The binder covers a surface of a NUDIX-domain-containing protein from Agaricomycetes made up of an exposed strand, a neighbouring helix and several loops. This surface offers backbone hydrogen bonds along the strand and a mixture of nonpolar and charged side chains.

Target sequence: MSSSFSIAPALANFDVPLSTLTNSDDNAGKRLVVGVAIARRSASGHLPKVLLVQRASHEQLFPDMYELPGGKCESTDGTLLDTVARETFEETGYRVTRVVAEFPGFEYSTPKGDARQYNFIVTVDGGSDSNVDPTLDPKEHQAFAWVDDSEYKAYPMSEAMRLVVADALSAIVNVRRLDHA

Starting minibinder, 73 residues: GVTYDDLNDDEKALYDLIQKLNAEARARAAANKGKNKNHRLFSFGFPIPEQEILELIKTYGAEEAKEIIDDYF

The two are predicted to dock like this:
Amino acid sequence: MSSSFSIAPALANFDVPLSTLTNSDDNAGKRLVVGVAIARRSASGHLPKVLLVQRASHEQLFPDMYELPGGKCESTDGTLLDTVARETFEETGYRVTRVVAEFPGFEYSTPKGDARQYNFIVTVDGGSDSNVDPTLDPKEHQAFAWVDDSEYKAYPMSEAMRLVVADALSAIVNVRRLDHA
Amino acid sequence: GVTYDDLNDDEKALYDLIQKLNAEARARAAANKGKNKNHRLFSFGFPIPEQEILELIKTYGAEEAKEIIDDYF
């Protein structure tokens, strides 16, 4: 069953078969991973928020740390944006309604190979325009927090994730201005 | 905390591989600085701090630690 979400025109280069991205010069030999900044709109005069999820205490790496939802591409994903929607649903129970923008990604190396993470801002049904809470899988994540630019530094996260979240919050503000211009 | 000398031979081999990958990633980052036209693009080495890598390897042994690392991202 295909997902029903809209894609901002600026993201047309991601609305292609996943193999197009994996075969590109920039991505040759790399696993693709997504990070998802779920935006929650705020009342006039308040900063927008992004959803963080807290890794379960029994996790072998980074227990108790907050992160953006996300994960690896799978063979069943038609596009990278399908990966975004699938990971968002699996980890938070939210259905993506729109993929709004890309924000800065990164590369890293592991013993099994190189990876490239792409990051996207999304809106979701219930979570973005109202206060519907996510439904987390407690095997993976034990808590969540909606944070704005003034709040995120108080949460434990890896140095890389702290940079990603800062970029997410900055990007969400820019999209909001364009929506109101 | 756990030191390199606390590791056995197989554990040291995994740690050494991770540090080699980190050094290579840092070299790629330095060579590519300023080439990202649209966005800041990082090239981090392995994103786990050195002390956590040592503790992970010592706790689980080389084989399981590698599986945990490979499954992480």

All structures and changes in binding described here are computed, and none is confirmed by measurement. Each trial makes substitutions in the best binder so far, called the incumbent.

## Trial 1: Phe44Leu/Pro47Phe

The Phe44Leu/Pro47Phe variant is predicted to bind far more strongly than the start and becomes the incumbent. Both positions lie in a binder loop. Pro47 only grazes target Phe62, whereas Phe47 rests against target Phe106, Tyr108 and Ala160. Position 44 gives up target Ala160 and a backbone hydrogen bond with Glu107 to meet Thr110. Burying an aromatic ring in a nonpolar patch plausibly helps, although this trial cannot apportion the credit.

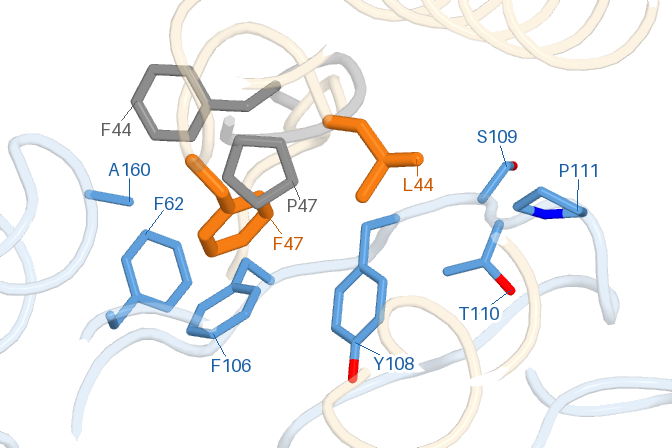
Phe44Leu/Pro47Phe near target Phe106, Tyr108, Thr110 and Ala160, with the old binder laid onto the new pose, old side chains gray, new ones orange and target residues blue. The close-ups each come from a single predicted structure, whose polar contacts are dashed; only those that persist from model to model count as bonds in the text.

## Trial 2: Ile68Tyr

For Ile68Tyr, in helix 3, predicted binding moves in neither direction. Isoleucine touches target Gln60 and Leu61, and tyrosine only Gln60, suggesting that the second contact is dispensable. The incumbent stays.

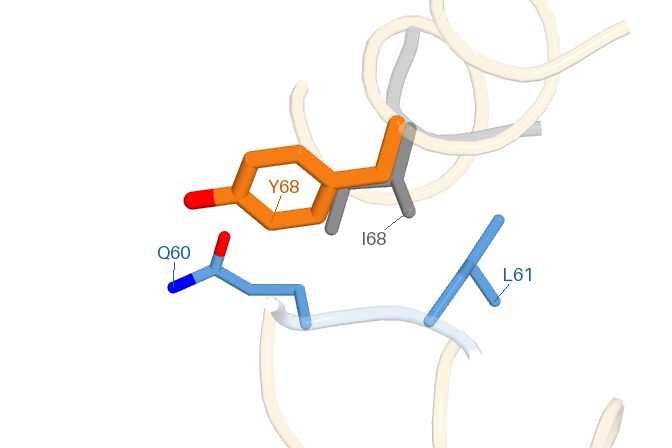
Ile68Tyr beside target Gln60 and Leu61.

## Trial 3: Leu41Val

The prediction for Leu41Val is better binding, and it is carried forward. Both side chains meet target Glu107 from the binder's strand. Binder Arg28 gains a salt bridge to that glutamate and binder Arg40 reaches target Pro104, while some contacts of binder Asn38 and His39 disappear. Valine's preference for strands may underlie the gain.

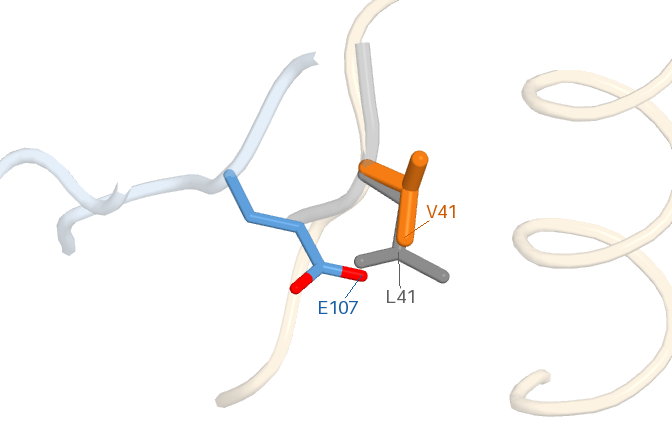
Leu41Val beside target Glu107.

## Trial 4: Phe46Asp/Phe73Leu

When Phe46Asp/Phe73Leu is introduced, modelled binding holds steady, and the incumbent stays. Loop position 46 trades packing against target Glu159, Ala160 and Leu163 for backbone hydrogen bonds with the first two. At the binder's terminus, Leu73 loses target Phe62 but keeps Tyr108 and Thr110. Gains and losses may balance.

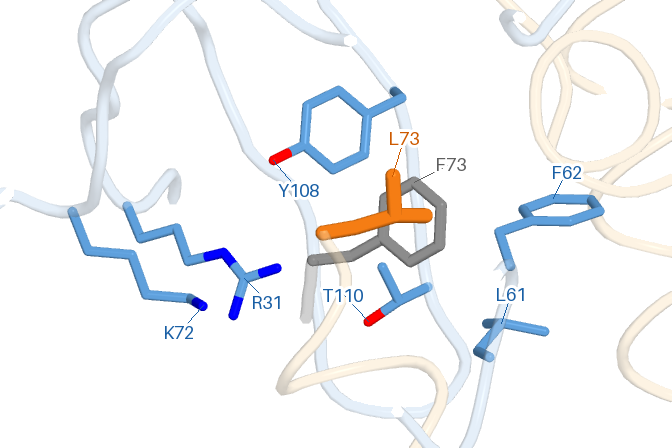
Phe73Leu near target Phe62, Tyr108 and Thr110.

## Trial 5: Asn32Gln

Computed affinity after Asn32Gln stands level with that of the incumbent, which is retained. Neither amide makes lasting contact with the target from this helix 1 position.

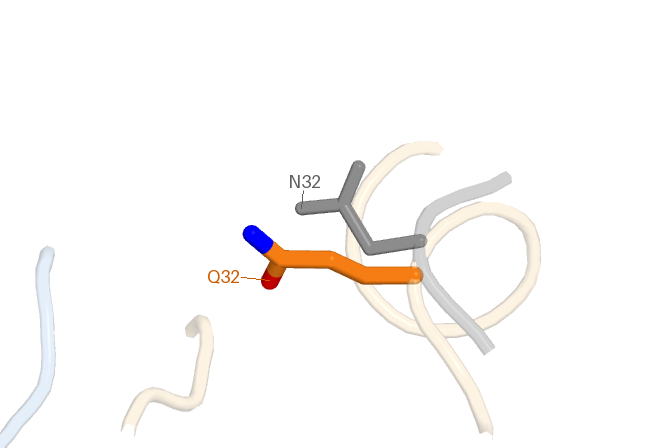
Asn32Gln, with no target residue close enough to draw.

## Trial 6: Leu44Ile

Leu44Ile lowers predicted affinity and is dropped. Isoleucine touches target Ser109 as well as Thr110, but binder Tyr72 loses its hydrogen bond to target Glu67, and binder Phe73 leaves target Phe62. Branching next to the backbone may shift how the loop sits.

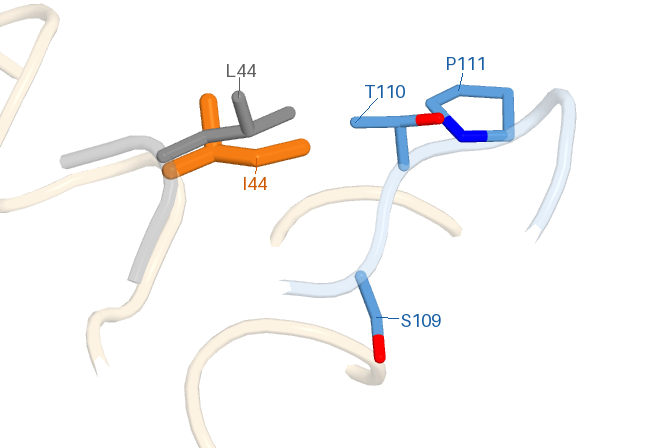
Leu44Ile beside target Ser109, Thr110 and Pro111.

## Trial 7: Leu44Tyr

The Leu44Tyr variant is expected to bind far more weakly than the incumbent, so leucine stays. Tyrosine spreads beyond target Thr110 to Ser109 and Pro111. Its large ring and polar tip probably fit poorly, despite touching more of the target.

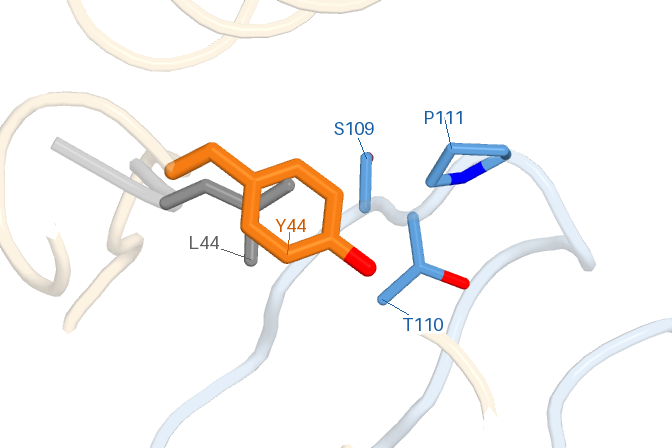
Leu44Tyr beside target Ser109, Thr110 and Pro111.

## Trial 8: Phe42Asn/Ile68Leu

For Phe42Asn/Ile68Leu, predicted binding moves downward, and the pair is dropped. Loop residue Asn42 keeps the backbone hydrogen bond with target Glu107 but loses the ring's packing against Phe106, Ala160 and Leu163. Binder Leu68 loses target Leu61. Since that loss is tolerated in trial 2, the small polar residue at 42 is the likelier cause.

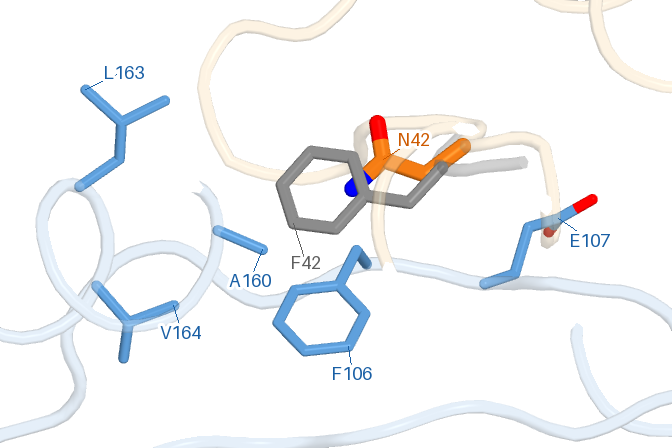
Phe42Asn near target Phe106, Glu107, Ala160 and Leu163.

## Trial 9: Phe47Val

The prediction for Phe47Val is far worse binding, so phenylalanine stays. Valine touches target Phe62 in place of Phe106, Tyr108 and Ala160. This single substitution isolates position 47 and suggests that nonpolar character is insufficient without the reach to fill the patch.

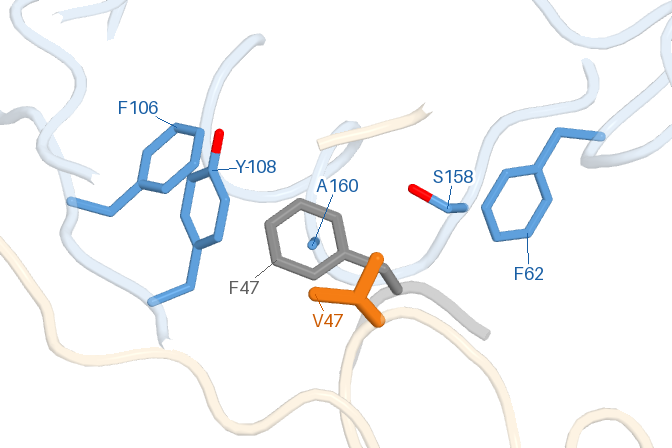
Phe47Val near target Phe62, Phe106, Tyr108 and Ala160.

## Trial 10: Leu17Met/Leu21Asp

When Leu17Met/Leu21Asp is introduced into helix 1, modelled binding declines, and neither is kept. Met17 preserves contact with target Pro111. Leu21 covers target Ser109, Thr110 and Pro111, whereas Asp21 merely brushes the first two. Replacing nonpolar cover with a short, charged group is a plausible cause, though it is not tested alone.

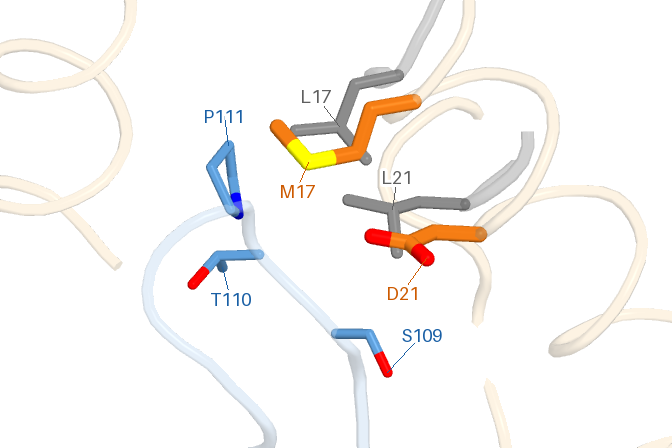
Leu17Met/Leu21Asp beside target Ser109, Thr110 and Pro111.

## Trial 11: Leu44Val/Asp71Met

Computed affinity after Leu44Val/Asp71Met stands far below that of the incumbent, which remains. Val44 still touches target Thr110, and position 71 in helix 3 keeps its backbone hydrogen bond to target Lys72. These local contacts do not explain the drop, although binder Arg28 loses its salt bridge to target Glu107.

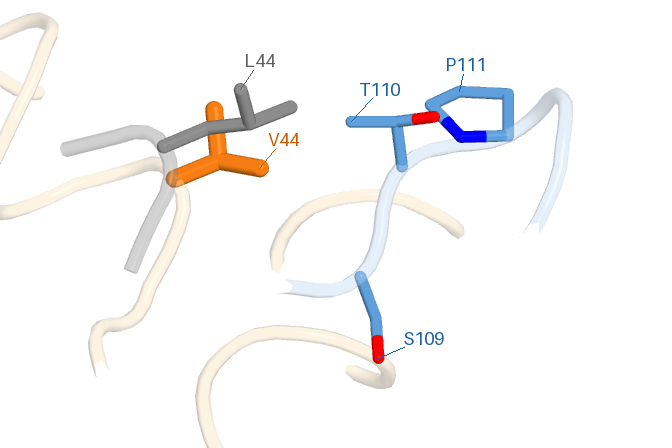
Leu44Val beside target Ser109, Thr110 and Pro111.

## Trial 12: His39Met/Leu44Val

His39Met/Leu44Val sharply lowers predicted affinity and is dropped. Strand position 39 exchanges its hydrogen bond and packing with target Glu107 for contacts with Gly105, Phe106, Arg116 and Tyr118. Val44 retains target Thr110, but the binder's Arg28 salt bridge again disappears. Two large declines sharing Leu44Val implicate the valine without isolating it.

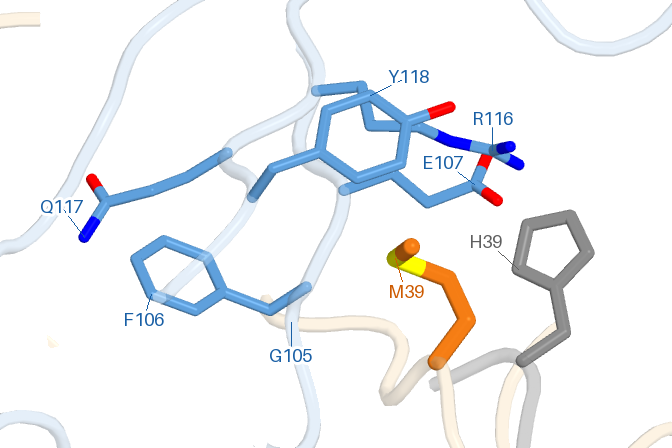
His39Met near target Gly105, Phe106, Glu107, Arg116 and Tyr118.

## Trial 13: Asp70Glu

The Asp70Glu variant is expected to bind on par with the incumbent and is not adopted. The longer helix 3 side chain adds a salt bridge with target Arg31, a hydrogen bond to Thr110 and contact with Pro111. Binder Ile48 and Phe73 both lose target Phe62, perhaps cancelling the benefit.

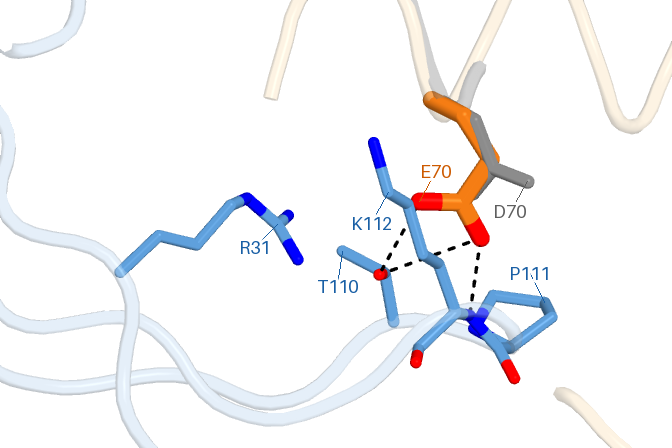
Asp70Glu near target Arg31, Thr110, Pro111 and Lys112.

## Trial 14: Ile48Leu

For Ile48Leu, predicted binding is essentially unmoved, and isoleucine stays. Both isomers lie against target Leu61 and Phe62, so this loop position apparently accepts either shape.

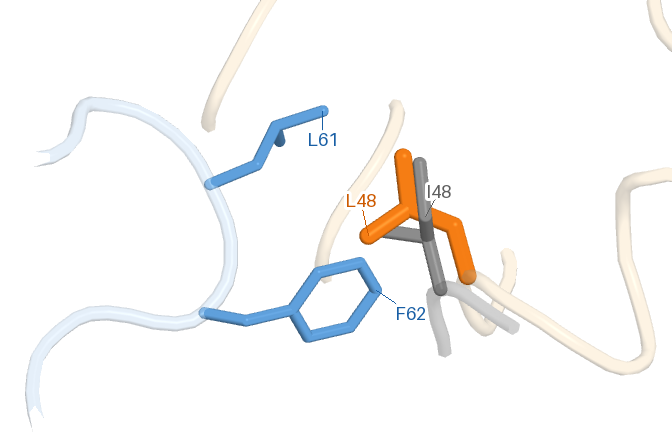
Ile48Leu beside target Leu61 and Phe62.

## Trial 15: Phe46Gln/Ile53Leu

The prediction for Phe46Gln/Ile53Leu is better binding, making it the incumbent. In place of the ring's packing, Gln46 forms backbone hydrogen bonds with target Glu159 and Ala160, plus a further hydrogen bond and packing with Glu159. A neutral amide may suit this acidic neighbour better than the aspartate of trial 4. Position 53 in helix 2 has no persistent target contact before or after, but could contribute indirectly.

Binder Arg40 loses target Pro104, as it also does in several weaker-ranked variants, so that contact is a poor guide to outcome.

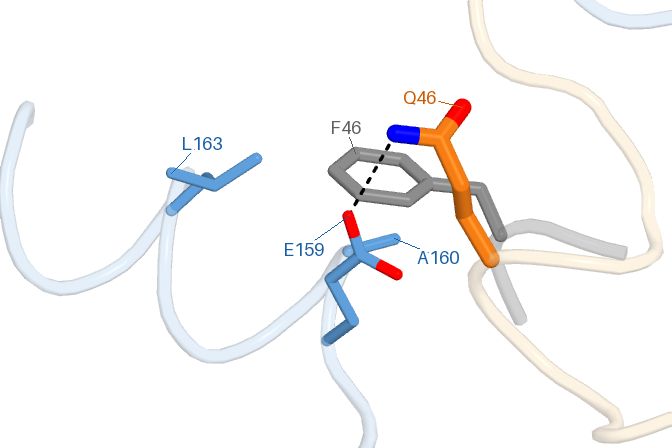
Phe46Gln beside target Glu159, Ala160 and Leu163.

## Trial 16: Gly45Ala/Lys66Gln

When Gly45Ala/Lys66Gln is introduced, modelled binding holds steady, and neither is adopted. Loop position 45 makes no lasting target contact either way. In helix 3, glutamine meets target Pro111 as lysine does, suggesting that the charge matters little.

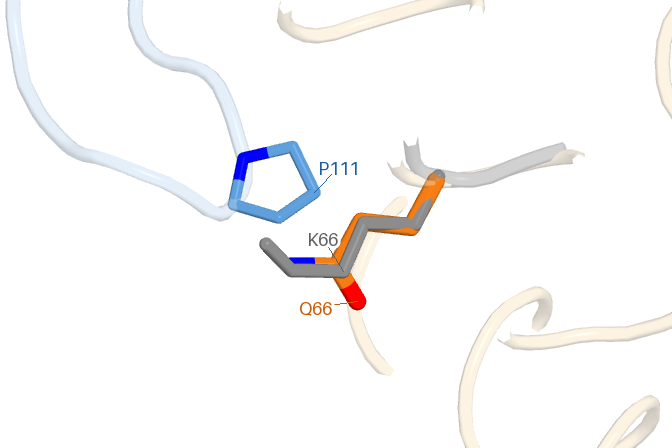
Lys66Gln beside target Pro111.

## Trial 17: His39Trp/Phe42Leu

Computed affinity after His39Trp/Phe42Leu stands level with that of the incumbent, which stays. Trp39 loses target Glu107 and gains Tyr118. Binder Leu42 keeps target Phe106 and the backbone bond with Glu107 but loses Ala160, Leu163 and Val164. Leucine may suffice here, or tryptophan may compensate for it.

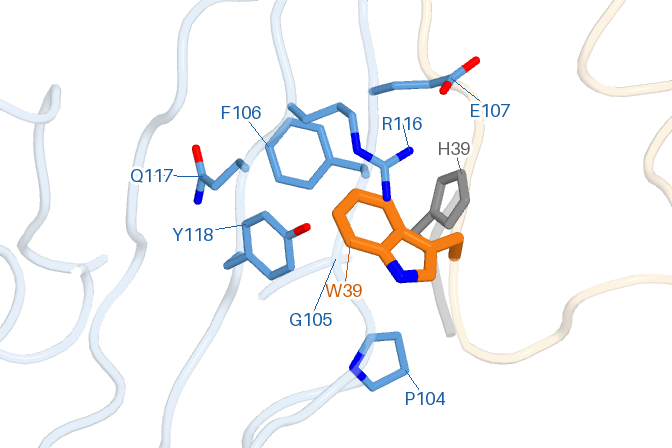
His39Trp near target Phe106, Glu107, Arg116 and Tyr118.

## What the target wants

The best design comes from trial 15. It carries Leu41Val/Phe44Leu/Phe46Gln/Pro47Phe/Ile53Leu and is predicted to bind far better than the start, with a confidently modelled interface.

Final sequence: GVTYDDLNDDEKALYDLIQKLNAEARARAAANKGKNKNHRVFSLGQFIPEQELLELIKTYGAEEAKEIIDDYF

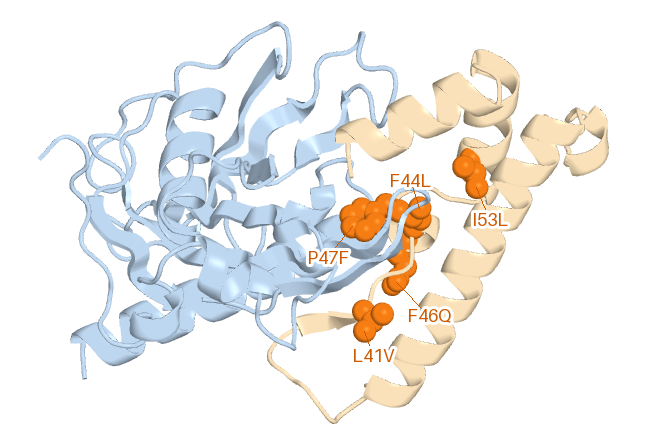
The final complex, with the target pale blue, the binder pale orange and side chains that differ from the start as orange spheres.

The predictions favor a binder that pairs its backbone with target Gly105 and Glu107 and covers the nonpolar surfaces alongside. Against target Phe106 and Ala160, they favor phenylalanine at binder position 47 and probably a sizeable nonpolar residue at 42. Over target Ser109 to Pro111, they favor leucine at binder position 44 and probably at 21. Valine is preferred to leucine at strand position 41, and glutamine at 46, tested only together with Leu53, appears to suit target Glu159.

The modelled outcomes argue against shrinking binder position 47, placing isoleucine, tyrosine or probably valine at 44, and, on evidence from paired substitutions, putting small polar residues at 21 or 42. Binder positions 32, 45, 48, 66, 68 and 70 tolerate some change. Added contacts alone do not ensure better predicted binding, which appears to depend more on how well each side chain fits its site.